# Substitutions in a minibinder against a Pseudomonadota response regulator

Target, a response regulator transcription factor from Pseudomonadota (possibly a single domain of it): MQGDTGPAETGAHEEAPSLLSPREKEVLALITKGFTTVEVARMLDLSHFTVRTFVRRIYSKLEVTSKAEAIYEARTLGLLNS

Starting design, an 89-residue minibinder: PSPALMKRIEAEFEKPLLDFADVYSNGGKNDPELMRRAWERFKRRLRRILERYGADDPEIRKLYREALKAGMEIVQPDPEIYEFLKRFQ

The two are predicted to dock like this:
Amino acid sequence: MQGDTGPAETGAHEEAPSLLSPREKEVLALITKGFTTVEVARMLDLSHFTVRTFVRRIYSKLEVTSKAEAIYEARTLGLLNS
Amino acid sequence: PSPALMKRIEAEFEKPLLDFADVYSNGGKNDPELMRRAWERFKRRLRRILERYGADDPEIRKLYREALKAGMEIVQPDPEIYEFLKRFQ
Repeated sequence: MQGDTGPAETGAHEEAPSLLSPREKEVLALITKGFTTVEVARMLDLSHFTVRTFVRRIYSKLEVTSKAEAIYEARTLGLLNS
Repeated sequence: PSPALMKRIEAEFEKPLLDFADVYSNGGKNDPELMRRAWERFKRRLRRILERYGADDPEIRKLYREALKAGMEIVQPDPEIYEFLKRFQ
């Protein structure tokens, strides 16, 4: 009956994850696999400053304050690939 | 410098970088002149930190260069902004 399905807001609930840049998503994926920020910087050929900046921005965009919260939120939103 | 002092200096270099990243994210992607002014301000703040803690110290000079590199890496995914700012390195 309702082809529109009314809950269009449901599709908008993932705004924060969709705001992650490709580089931010890449950093998040590695952090959730357990790599340290130093290791991530080496793997991506980035300054450690850059990686720490991305981590801080990722946490802000996900509205979390810890790595554990970030991992949980990322798994819930389907941002993590193995 | 002691390990504790080096950690504090690293934190000082990080502050201008976070501010620069914020300008980029909050409209700078669409405003090259805004990004140019932010880049100049960013470089000026990094230079001030370098001079405060010792411009002739190789470890501090390395942090300074790494922070400059990080600024360019922040905008690297946007080729138009990246190429524009490269002219003002």

The site ran from a target loop bearing L46 and S47 onto a helical surface presenting F49, T50, R52, T53, R56 and R57. Binder helices 1 and 3 gathered around F49, touching it with F13, E14, L17, L63, E66, A67 and A70. Binder E10 and E14 formed salt bridges with target R52, while binder E73 hydrogen-bonded to target T50 and the S47 backbone.

All structures and outcomes here were computed, and none has been tested at the bench. Each step modified the incumbent, the best design up to that point, and was judged against it.

## 1. A67Y and E73D

Together, A67Y and E73D left predicted affinity about where it was. In helix 3, the tyrosine still packed against target F49, and the shorter acid kept its hydrogen bonds to target T50 and the S47 backbone. Helix 1 traded some packing on F49 for contacts with target T53 and R56. The starting design remained the incumbent.

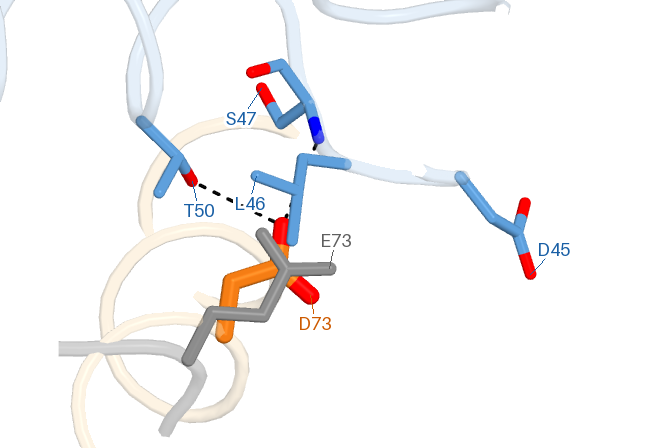
E73D near target D45, L46, S47 and T50, with the old side chain gray, the new one orange and target residues blue. Throughout, dashed lines are the polar contacts of just the one model drawn; a bond that most other predictions lack is treated as absent in the text.

## 2. E14K

E14K was predicted to impair binding and was dropped. The helix 1 glutamate had lain against target F49 and paired with R52, whereas the lysine variant could not be placed reliably on the target. A positive charge facing that arginine would plausibly turn attraction into repulsion.

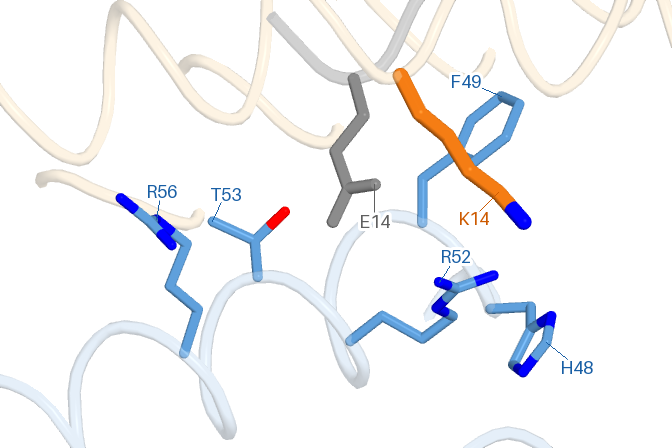
E14K with target H48, F49, R52, T53 and R56.

## 3. L18V and A70G

Predicted affinity hardly moved with L18V and A70G. Binder L18 had rested on target T53 and R56, and A70 on F49 and T50. The smaller valine only grazed T53 and R57, and the glycine only T50. The original packing therefore seemed dispensable here, though the pair was not kept.

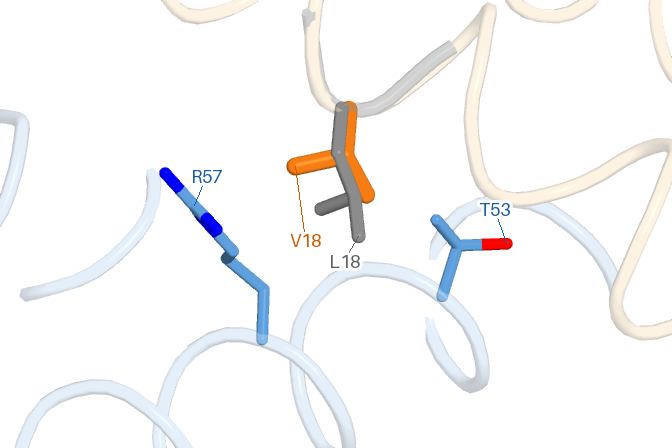
L18V near target T53 and R57, with the old binder superposed on the new pose.

## 4. L18T

L18T also made no appreciable difference to predicted binding. Leucine's packing on target T53 and R56 gave way to a hydrogen bond involving the backbone, between the threonine and target R57. This helix 1 position evidently tolerated a small polar side chain, but the incumbent retained leucine.

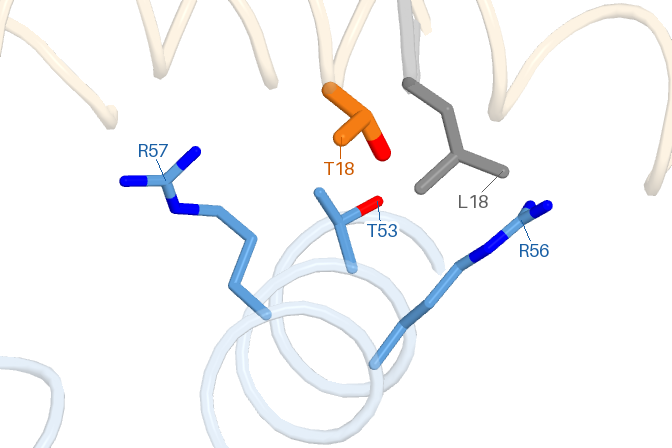
L18T beside target T53, R56 and R57.

## 5. E73Q and P77D

E73Q with P77D was predicted to boost binding, and both were carried forward. The glutamine preserved the glutamate's contacts with target L46, S47 and T50 and added a hydrogen bond to the D45 backbone. An amide can donate to a backbone carbonyl, which a charged carboxylate cannot. In the loop beyond helix 3, the proline had made no lasting target contact, while the aspartate formed a salt bridge with target R23. Either substitution could have supplied the gain.

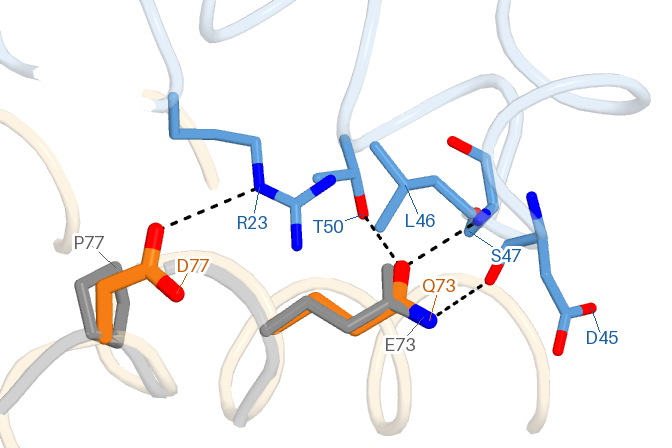
E73Q and P77D with target R23, D45, L46, S47 and T50.

## 6. E14T and D77Q

With E14T and D77Q, predicted affinity fell sharply, and the incumbent stood. Binder E14 had paired with target R52, and D77 with target R23. The variant had no trustworthy bound arrangement to inspect. Neutralizing both acids probably removed important electrostatic attraction, although their separate shares were unresolved.

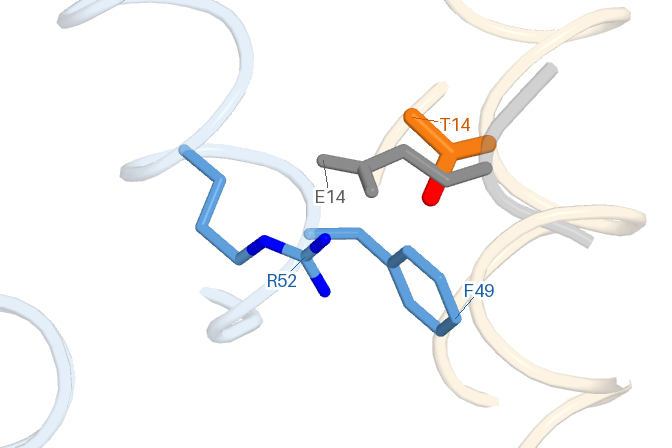
E14T near target F49 and R52.

## 7. S25Y

S25Y was predicted to improve binding and joined the incumbent. The helix 1 serine, hydrogen-bonded to target R57 at the outset, by now scarcely reached it. Tyrosine packed against that arginine, and in later models against target S21 and F54 too. A broad aromatic ring suits arginine's flat guanidinium group and aliphatic stem, which probably explained the benefit.

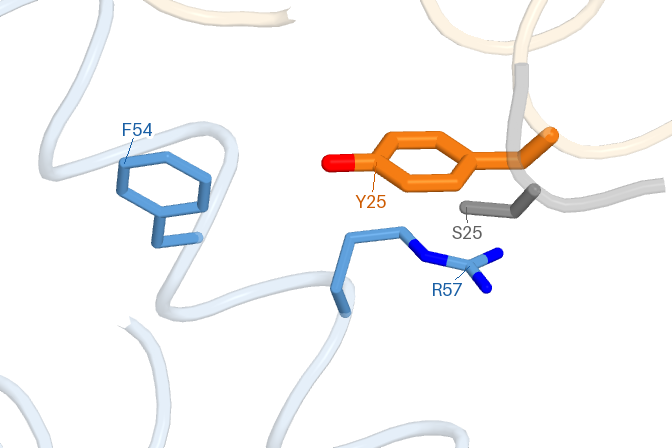
S25Y alongside target F54 and R57.

## 8. E66L and A70S

Predicted affinity rose with E66L and A70S, and both were retained. The glutamate had hydrogen-bonded to target S47 and touched F49; leucine packed against both. One helical turn along, the alanine's packing on target F49 and T50 was replaced by serine hydrogen bonds to S47 and T50. The pair may have matched the surface better, with hydrocarbon beside the ring and a hydroxyl beside hydroxyls, but neither was tested alone.

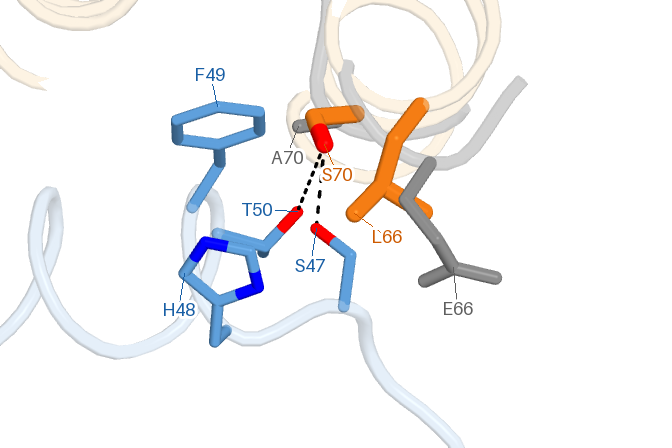
E66L and A70S with target S47, H48, F49 and T50.

## 9. E14D and R65L

The combination of E14D and R65L was predicted to boost binding and became the incumbent. Binder E14 had been touching target F49 and bridging to R52 and R56; aspartate kept only the R52 bridge. Position 65 in helix 3 had no persistent target contact as either residue. Binder E10 gained packing on F49 and S70 on T50, while Q73 lost its bond to target D45. These contacts did not clearly explain the improvement or assign it to either substitution.

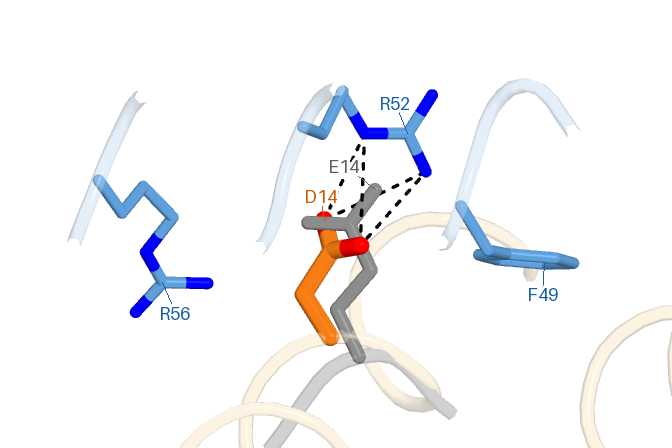
E14D near target F49, R52 and R56.

## 10. L18P

L18P was predicted to diminish binding greatly and was discarded. Leucine had been lying against target R56 and R57, whereas proline just brushed T53 and R56. Binder E10 also lost its bridge to target R52, and L63 its packing on F49. Since valine and threonine had been tolerated, the likelier cause was distortion of helix 1 by proline, which lacks the amide hydrogen needed for helical bonding.

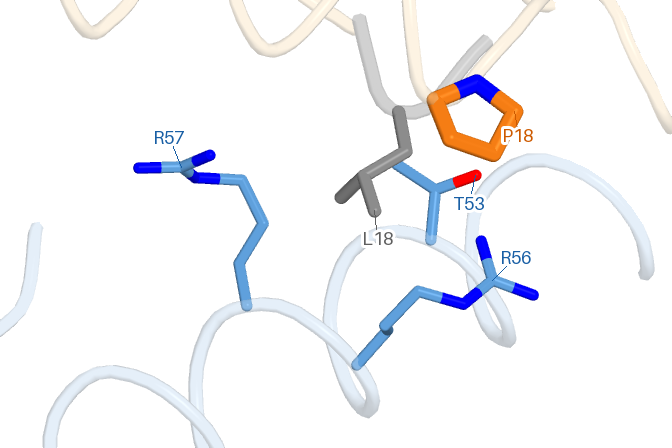
L18P with target T53, R56 and R57.

## 11. E10W and Y25D

Predicted affinity fell steeply with E10W and Y25D, so neither was kept. Tryptophan packed on target H48 and F49 but forfeited the glutamate's salt bridge with R52. At the other end of helix 1, aspartate exchanged the tyrosine's packing on target S21, F54 and R57 for a bridge to R57, and sat near the like-charged target E24. Both changes could have contributed.

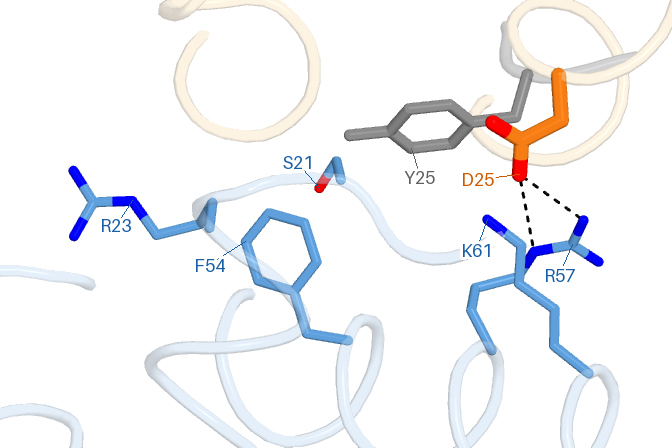
Y25D among target S21, R23, F54, R57 and K61.

## 12. Q73D

On its own, Q73D was predicted to impair binding severely, and glutamine stayed. The aspartate maintained the same contacts with target L46, S47 and T50, but binder Y25 lost its packing on target F54, and I74 on T53. A shorter, charged side chain may have shifted the binder. Aspartate had been tolerated in place of glutamate in step 1, alongside A67Y, so the penalty may have reflected the missing amide or the altered surroundings.

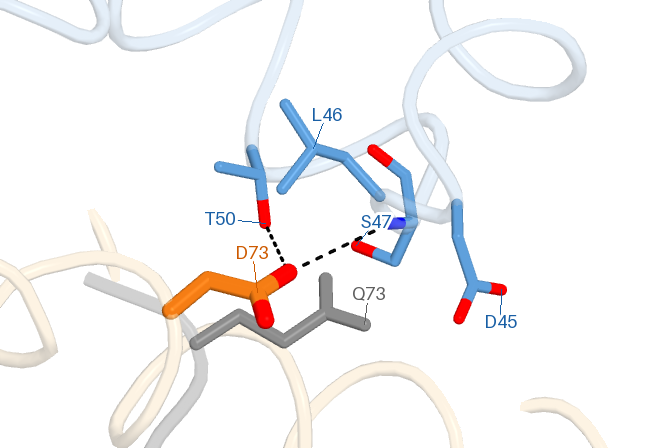
Q73D beside target D45, L46, S47 and T50.

## 13. L63Y and A67D

L63Y with A67D brought a large fall in predicted affinity and was rejected. Both original helix 3 residues had packed on target F49, and the variant yielded no dependable model of the complex. Position 67 had accepted tyrosine earlier, making charge against the ring a likelier problem there than size. Crowding from Y63 could also have mattered.

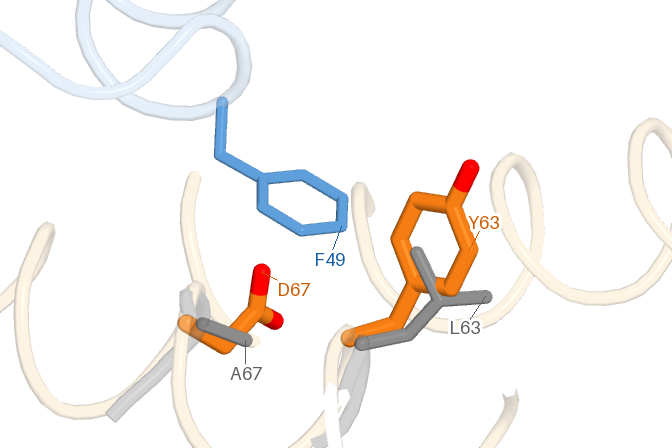
L63Y and A67D around target F49, with the variant superposed on the earlier design's pose.

## 14. K15R

K15R was predicted to diminish binding markedly, leaving the incumbent in place. The helix 1 lysine had only skimmed target R56, and the arginine made no consistent target contact. Binder E10 even gained a hydrogen bond to target H48. The contacts did not account for so large a loss from so conservative a substitution.

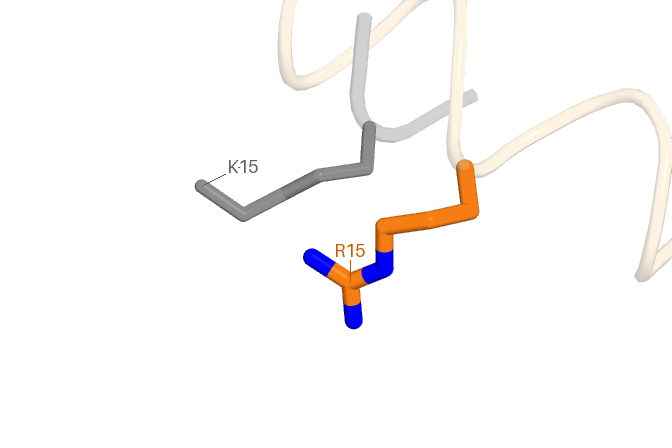
K15R, with no target residue close enough to be drawn.

## 15. D14E and Y25D

D14E and Y25D together were predicted to impair binding heavily and were set aside. The glutamate kept the bridge to target R52 and packed on F49 and R52. Aspartate at position 25 again gave up the tyrosine's packing and approached target E24. It bridged to target R57 and K61, but binder D22 lost its own bridge to R57. Y25D was common to this step and step 11, making it the leading suspect, though it was never isolated.

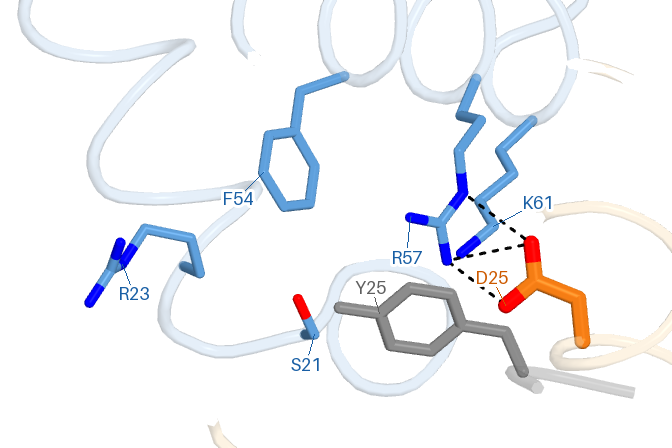
Y25D with target S21, R23, F54, R57 and K61.

## 16. L17T

Predicted affinity fell with L17T, which was not adopted. Threonine still touched target F49, as the leucine had, but binder Y25 and I74 lost their packing on target F54, and S70 lost a hydrogen bond to T50. Being smaller, more polar and less suited to a helix, threonine may have supported the fit of helices 1 and 3 less well.

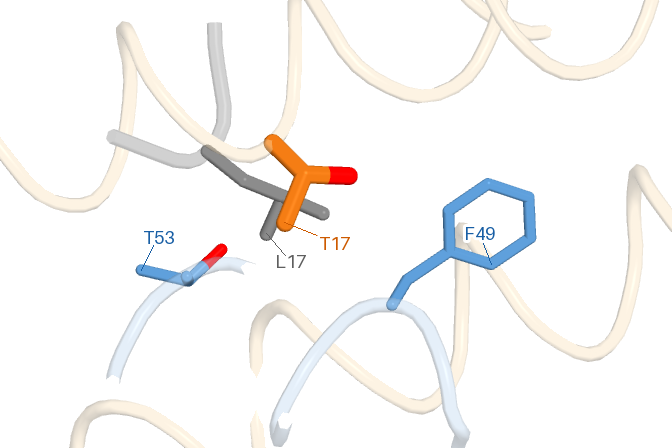
L17T near target F49 and T53.

## The best design and the target's preferences

The best design came from step 9 and carried E14D, S25Y, R65L, E66L, A70S, E73Q and P77D. Its interface was modelled with confidence, and it was predicted to bind far better than the starting design.

Final sequence: PSPALMKRIEAEFDKPLLDFADVYYNGGKNDPELMRRAWERFKRRLRRILERYGADDPEIRKLYLLALKSGMQIVQDDPEIYEFLKRFQ

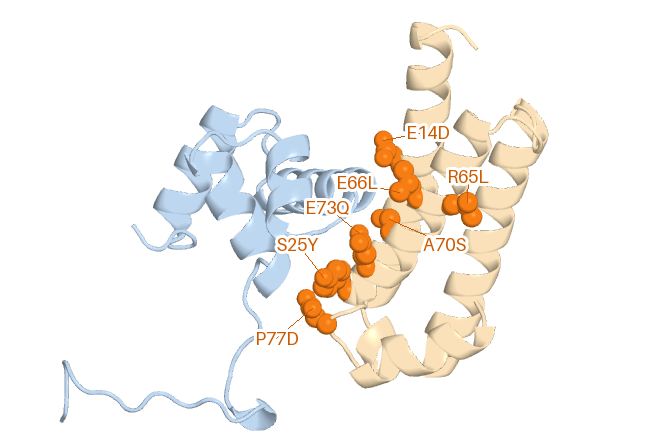
The whole final complex, with the target pale blue, the binder pale orange and side chains that differ from the start as orange spheres.

The predictions favored a largely hydrophobic cradle for target F49, built from binder F13, L17, L63, L66 and A67. Around it they favored acids facing arginines: binder E10 and D14 at target R52, D22 at R57, and D77 at R23. Target T50 and the adjoining loop were best served by neutral hydrogen-bonding side chains, binder S70 and Q73. An aromatic residue at binder position 25 covered target S21, F54 and R57, with I74 packing on T53 and F54. Several of these preferences rested on paired substitutions or on modelled contacts alone.

Among single substitutions, the predictions argued against lysine at binder position 14, threonine at 17, proline at the otherwise tolerant 18, aspartate in place of Q73 and, for unclear reasons, arginine at 15. Less directly, they disfavored removing the acids that faced the target's arginines, putting aspartate into the F49 cradle, or trading the ring of Y25 for a charge near target E24.